# Minibinder mutations against a Leptospira wolffii Imm63 family protein

The target is an Imm63 family immunity protein from Leptospira wolffii, possibly a single domain of it.

Target sequence: MKQEGAKRITIKTIEALVHKMGKTINAKTIDLPKFRYSGDFAFPYVEVNDKGLHYMIAERGEEIRRDTTNNLDDLLYIIFKDVAFNIAARYELANRIPDSDPRRQTFAMRKEILEKLNFNWGKKIQIELNKILSEYPFDDFAQKRGGLCNEYRKNGLSNAETWAKACEKYPLPKPSI

Starting minibinder: MEELVEDAAELFEDNDVYFPDPEEAFTALIRFVAGLVDLDEDDYDDIMAAAKRAARRYMRRRR

Structure prediction before any mutation:
Amino acid sequence: MKQEGAKRITIKTIEALVHKMGKTINAKTIDLPKFRYSGDFAFPYVEVNDKGLHYMIAERGEEIRRDTTNNLDDLLYIIFKDVAFNIAARYELANRIPDSDPRRQTFAMRKEILEKLNFNWGKKIQIELNKILSEYPFDDFAQKRGGLCNEYRKNGLSNAETWAKACEKYPLPKPSI
Amino acid sequence: MEELVEDAAELFEDNDVYFPDPEEAFTALIRFVAGLVDLDEDDYDDIMAAAKRAARRYMRRRR
């Protein structure tokens, strides 16, 4: 990106760049953040001011999340982690595999999308996803457990009774403590 | 859709189910609801939006 004089990165430049990058990965408009103003409903938006570059989420006028950086690459990574997640999640919904943890598909796809945009982003997300899997291994029983929970609740069991019985039949991949 | 997602979130909260980030909470909520109803293409954007809101609300309570 060219700068004339000592000009700062502008929201207009960020918006144009995000749309250009989103096109290369076939992102829908709804997959991208808003720019300049909150759309509320916990939808992410990007703002630039004297304090830096911001990625924000607000609901009912209350700030839920604010990530602030002075580095454009850091901001774009934050933005496109969410974009890649949205694309992969939608793909998985349209291509569900019975009795398989959706993360088997979505983790691979999120890495591929980010890697296409920036090779180092592919490495960064892979480290983050591996850490998640070390603590939260693939859970191929989740859908069956959910269905059994629904049956128990219809039969009048409490949430605690429901969860305990469903987990007895369809155990979590690691013991809960 | 939003009611189904909120019912799932309540079940998880009542049982102290925790997630490391909003994406994991989202995935758990969507997987749970997808086990209850058939989703078609017209539902995807609505269920994703509902699950994202619920997941972010759920994570505000994390430790």

All structures and effects on binding described here are computed predictions, not measurements.

Round 1. Carrying L11->V, the binder is predicted to attach less firmly. In binder helix 1, L11 sits against the target's C149, N159, T162 and W163, while valine makes no lasting contact. The shorter side chain probably cannot reach this patch, and leucine stays.

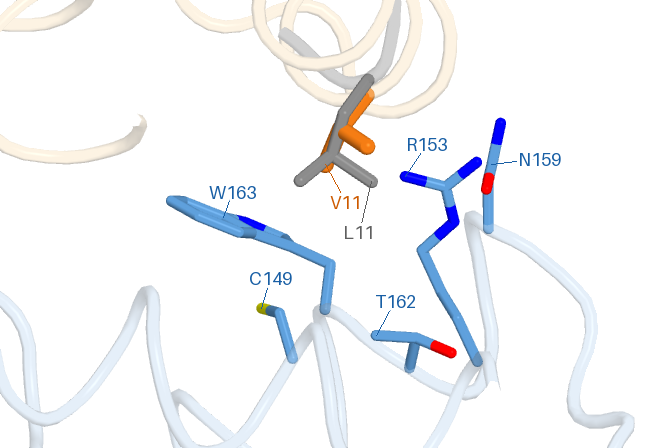
L11->V, with the old side chain in gray, the new one in orange and target residues C149, R153, N159, T162 and W163 in blue. Only one of the repeated predictions is pictured each time, with dashes for its possible hydrogen bonds; some don't hold up in repeat predictions, and the text doesn't count them.

Round 2. If F26->L is applied, predicted binding goes down sharply. In binder helix 2, F26 rests on the target's F85 and A89. Leucine keeps only F85, and binder M48 picks up A89. This small rearrangement does not readily explain so large a loss, and the mutation is dropped.

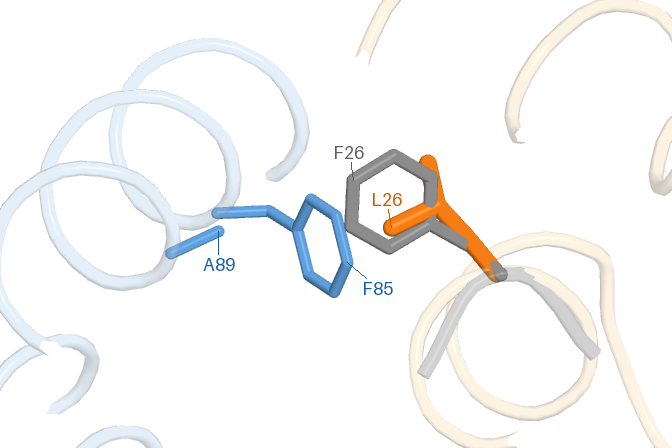
F26->L beside target F85 and A89.

Round 3. The computed effect of Y18->P on binding is strongly favorable. Both residues only graze target Y136 from the loop after binder helix 1. Elsewhere, binder A34 gains contact with target R96, and binder Y44 with target R90. Proline restricts the backbone and may hold the loop in a shape that seats the helices better. This variant becomes the working design.

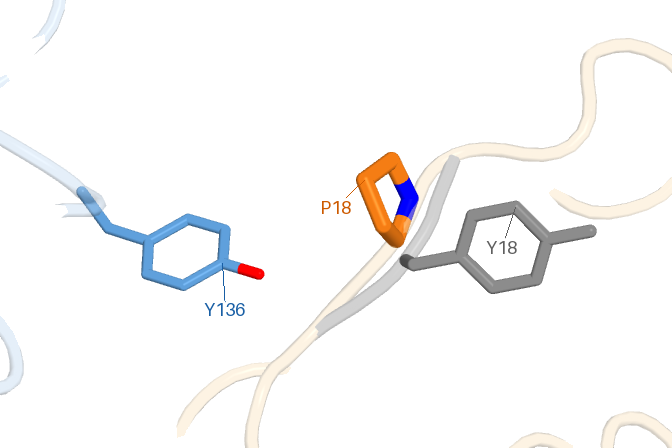
Y18->P near target Y136.

Round 4. The P20->Y/D45->V mutant looks like a big step backward in the prediction. The binder's loop residue P20 lies against target Y136, while D45 in helix 3 forms salt bridges with target K28 and R90. The mutant cannot be placed reliably on the target. A looser loop or the lost charge could be responsible, and neither mutation is kept.

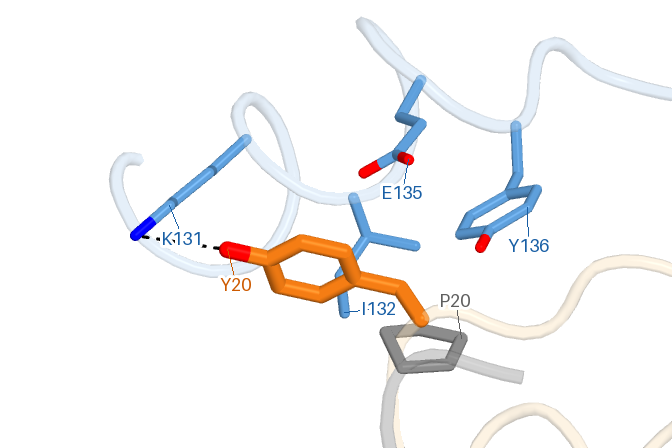
P20->Y with target K131, I132, E135 and Y136.

Round 5. With A34->W, the binder is expected to hold the target less firmly. A34, in helix 2, touches target R96 and hydrogen-bonds to it through the backbone. Tryptophan keeps the contact but loses the bond, and binder I30 comes off target L93. The bulky ring may disturb the local fit, despite new salt bridges elsewhere. Alanine stays.

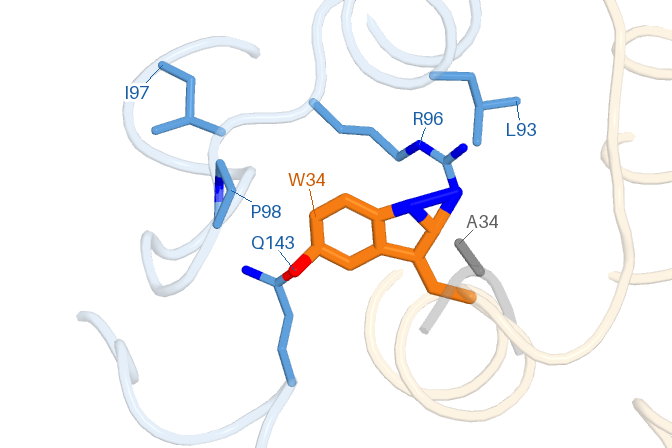
A34->W among target L93, R96, I97, P98 and Q143.

Round 6. If E23->K is applied, modelled binding falls steeply. In helix 2, E23 touches target F85 and sits near the like-charged target D82. Lysine makes a salt bridge with D82 but approaches the positive target R65, and binder K52 loses its own contacts with D82 and F85. The reversal seems to trade one repulsion for another while displacing an existing partner, and it is dropped.

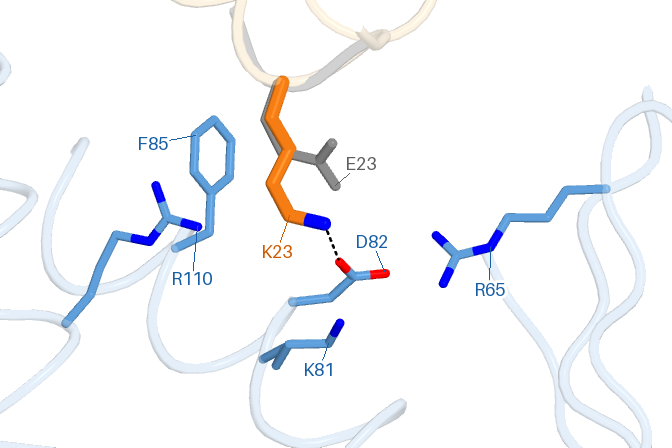
E23->K with target R65, K81, D82, F85 and R110.

Round 7. The predicted effect of F19->W is strongly detrimental. From the binder's first loop, F19 only brushes target Y136, and tryptophan finds no stable partner. Binder D7 also loses its backbone hydrogen bond to target R153. The larger ring may distort the loop, though the direct contacts explain little. The working design keeps F19.

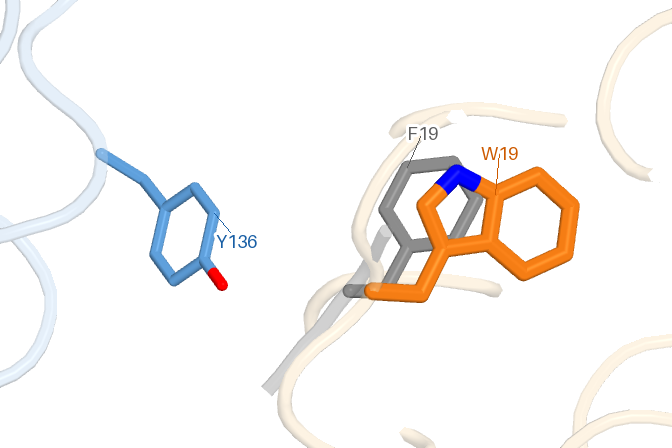
F19->W near target Y136.

Round 8. As modelled, the L39->K mutant looks like a major setback. L39, in the loop between binder helices 2 and 3, makes only glancing contact with target L93 and R96, yet the lysine variant has no dependable bound arrangement. The leucine may support the binder's own fold in a way that a charged residue cannot. It is retained.

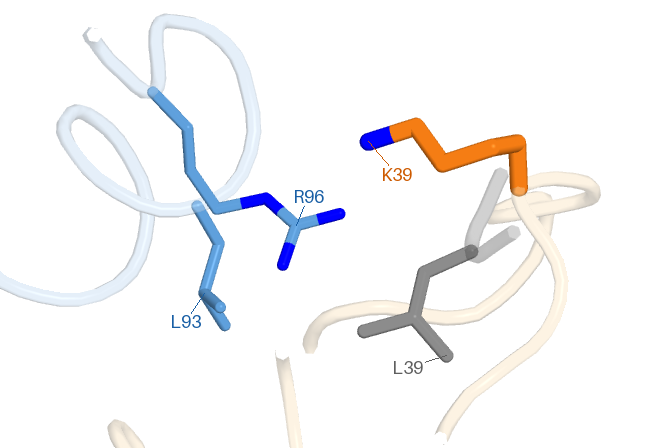
L39->K beside target L93 and R96.

Round 9. Carrying Y44->Q, the binder is predicted to attach less firmly. Y44, in helix 3, lies across target R90, L93 and A94 and hydrogen-bonds to the L93 backbone. Glutamine still touches L93 and A94 but gives up the bond and the R90 contact, which plausibly accounts for the decline. The mutation is not carried forward.

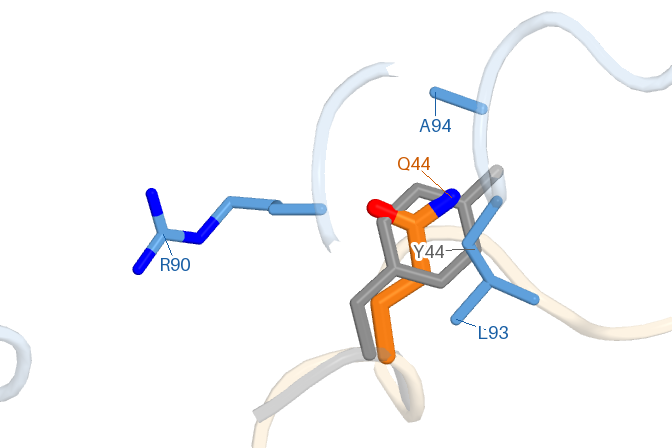
Y44->Q with target R90, L93 and A94.

Round 10. If L11->Y/P20->W is applied, computed binding drops a long way. Binder L11 normally fills the patch around target C149 and W163, and binder P20 meets target Y136. With large aromatics at both positions, no trustworthy complex emerges. Crowding or a change in loop shape is possible, but the two effects cannot be separated. Both mutations are discarded.

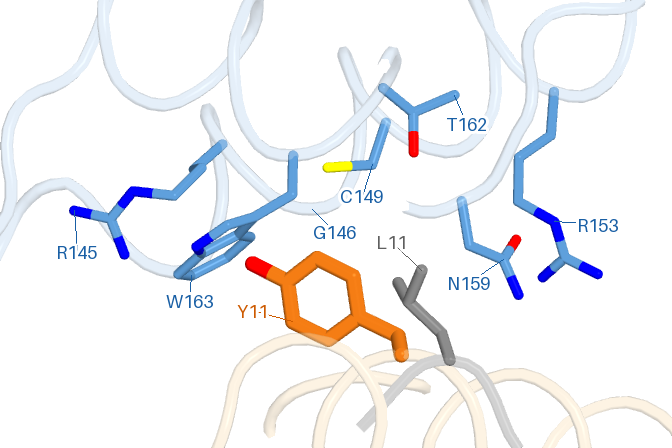
L11->Y among target residues including C149, R153, N159, T162 and W163.

Round 11. The effect of N15->D on predicted binding is severely detrimental. N15, in helix 1, hydrogen-bonds to the backbone of target N159 and leans on target W163. Aspartate holds neither, and binder L11 slips off target C149 and N159. A likely reason is that the asparagine amide can donate a hydrogen bond, which a carboxylate cannot. N15 stays.

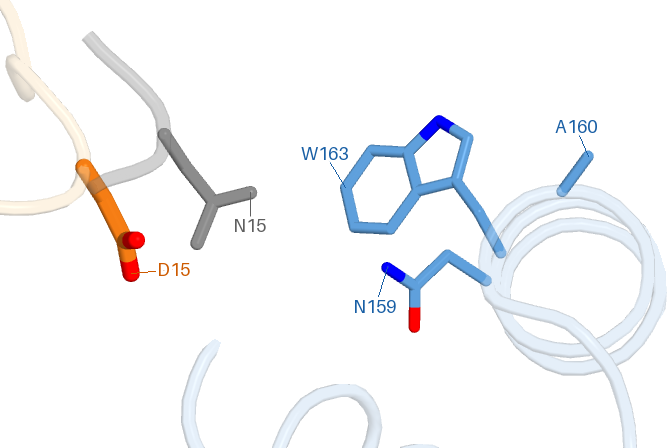
N15->D beside target N159, A160 and W163.

Round 12. The L11->S mutant looks like a large step backward in modelled binding. Serine abandons leucine's contacts around target W163 and merely skims target R153. Binder D7 and D14 also lose their hydrogen bonds to target R153 and N159, respectively. As with valine, the side chain seems too short to anchor helix 1, and it is polar as well. Leucine is kept.

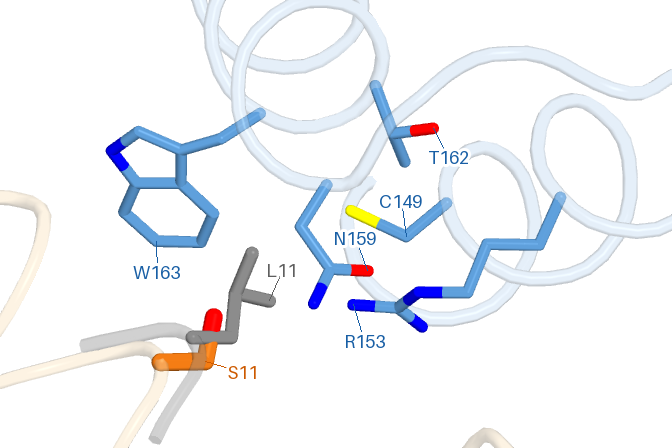
L11->S with target C149, R153, N159, T162 and W163.

Round 13. With I30->R, the binder is expected to attach much less firmly. Binder I30, in helix 2, rests on target L93. Arginine keeps that contact, reaches target A89 and forms a salt bridge with target E92, but binder Y44 loses its hydrogen bond to the L93 backbone. Fitting a long, charged side chain into this largely nonpolar spot may cost more than the bridge returns. Isoleucine stays.

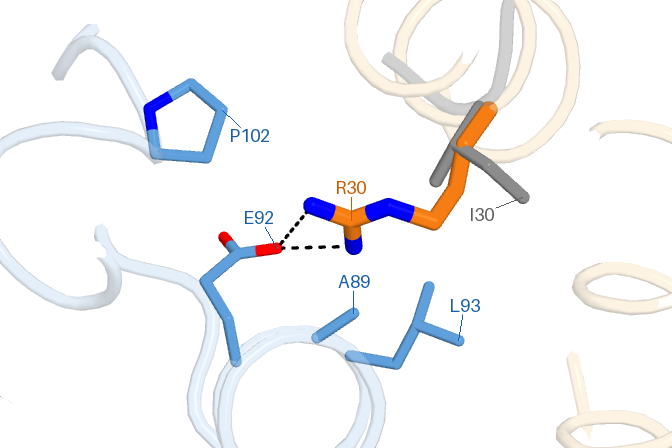
I30->R among target A89, E92, L93 and P102.

Round 14. If F26->E is applied, predicted binding goes up. Glutamate stays on target F85 and leaves target A89 to binder M48. Leucine does the same and fares badly, so that shift alone is not the explanation. Here binder R56 also gains a salt bridge with target D82, and binder P20 touches target I132, suggesting a subtly better seating. E26 joins P18 in the working design.

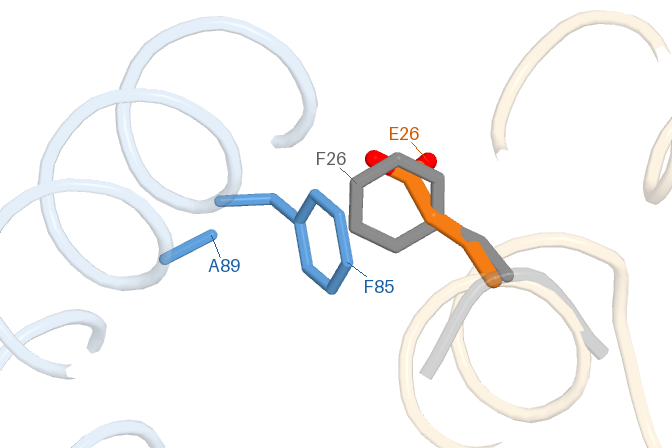
F26->E beside target F85 and A89.

Round 15. The computed effect of E26->W is strongly detrimental. Tryptophan covers target F85 and A89, much as the original phenylalanine does, and binder M48 loses A89. More hydrophobic contact from this position apparently brings no benefit, although the contacts leave the size of the loss unexplained. Glutamate is retained.

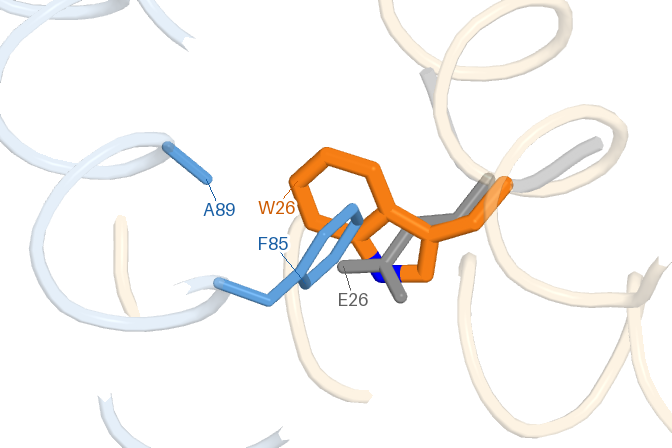
E26->W beside target F85 and A89.

Round 16. In the prediction, the D45->W mutant looks far weaker. Tryptophan preserves aspartate's contact with the target's I30 but forfeits the salt bridges to target K28 and R90. These basic residues probably need an acidic partner on helix 3, which also fits the loss in round 4. The working design keeps D45.

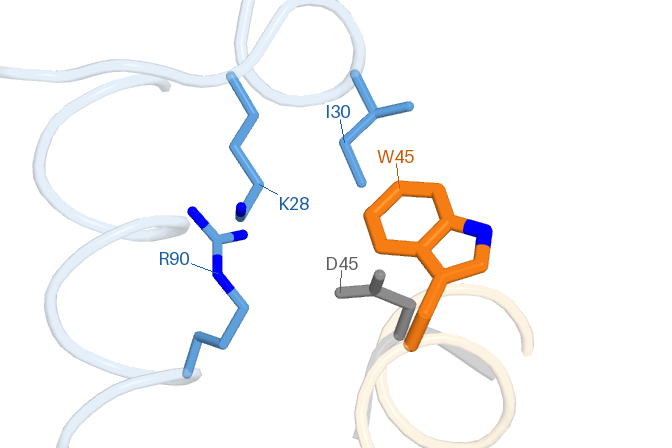
D45->W with target K28, I30 and R90.

Round 17. Carrying R31->K/F32->M, the binder is predicted to hold on far less firmly. In helix 2, R31 forms a salt bridge with target E92, hydrogen-bonds to target Q143 and the S100 backbone, and touches target P102 and A142. Binder F32 lies over target G146 and C149. The double mutant's placement is too uncertain to assign contacts. Losing the flat ring over glycine may matter, but neither mutation is tested alone, and both are dropped.

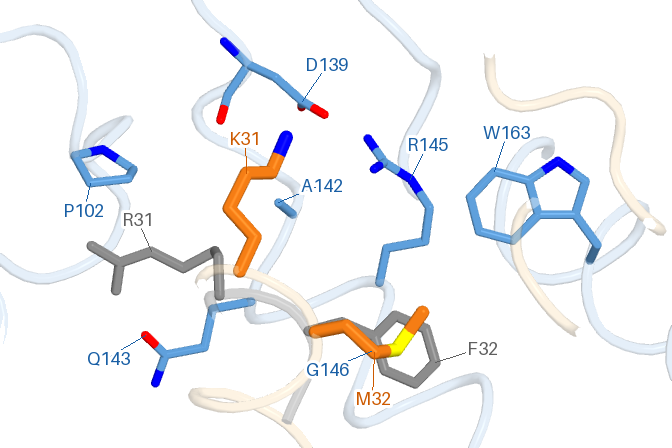
R31->K/F32->M laid onto the earlier design's pose, with target residues including P102, A142, Q143 and G146.

Round 18. If R31->T/Y44->H is applied, modelled binding goes up. Threonine keeps arginine's packing against target P102, A142 and Q143 without its salt bridge or hydrogen bonds. Histidine preserves tyrosine's contacts with target L93 and A94, including the backbone hydrogen bond. Binder A34 now reaches target Q143, and binder L36 reaches target G146, so helix 2 may settle closer. Neither mutation can be credited alone, and both enter the working design.

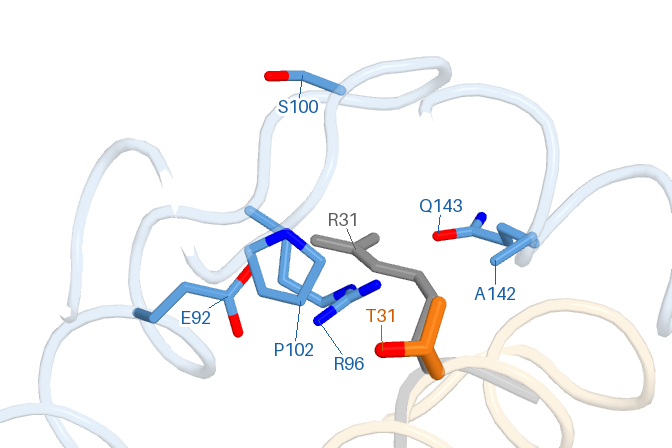
R31->T with target E92, R96, S100, P102, A142 and Q143.

The best design overall carries Y18->P/F26->E/R31->T/Y44->H and is predicted to bind far better than the starting one, with a confidently modelled interface.

Final minibinder: MEELVEDAAELFEDNDVPFPDPEEAETALITFVAGLVDLDEDDHDDIMAAAKRAARRYMRRRR

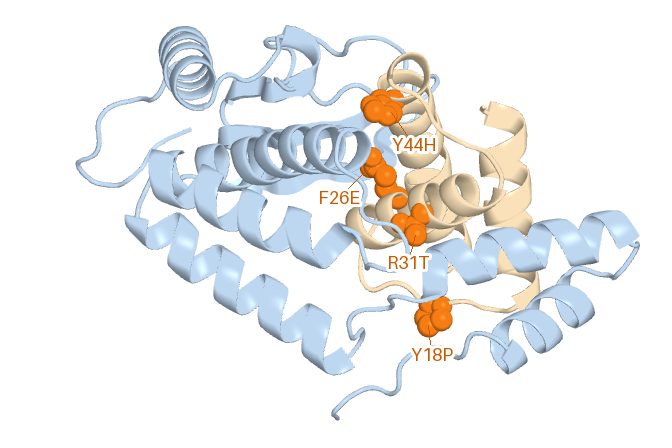
The whole final complex, with the target in pale blue, the binder in pale orange and the side chains that differ from the start as orange spheres.

Against this target, the predictions favor a binder that engages with all three helices. Helix 1 covers the patch around target N159 and W163, where it does best with a nonpolar side chain of leucine's reach at position 11 and a hydrogen-bonding amide at 15. Helix 2 lays binder I30 on target L93 and binder F32 over target G146 and C149. Glutamate is preferred at binder position 26 over every hydrophobic residue tried. Position 31 needs no salt bridge, at least when threonine there accompanies H44. Helix 3 is best served by a ring at 44 that can hydrogen-bond to the target L93 backbone, and by an acid at 45 facing target R90.

The binder's loops matter even where they hardly meet the target: the predictions favor proline at 18 and keeping F19 and L39. They disfavor short side chains at binder position 11, aspartate at 15, tryptophan at 19, 26, 34 or 45, and positive charge at 23, 30 or 39. At 23 and 30, that holds even though the added charge makes a new salt bridge.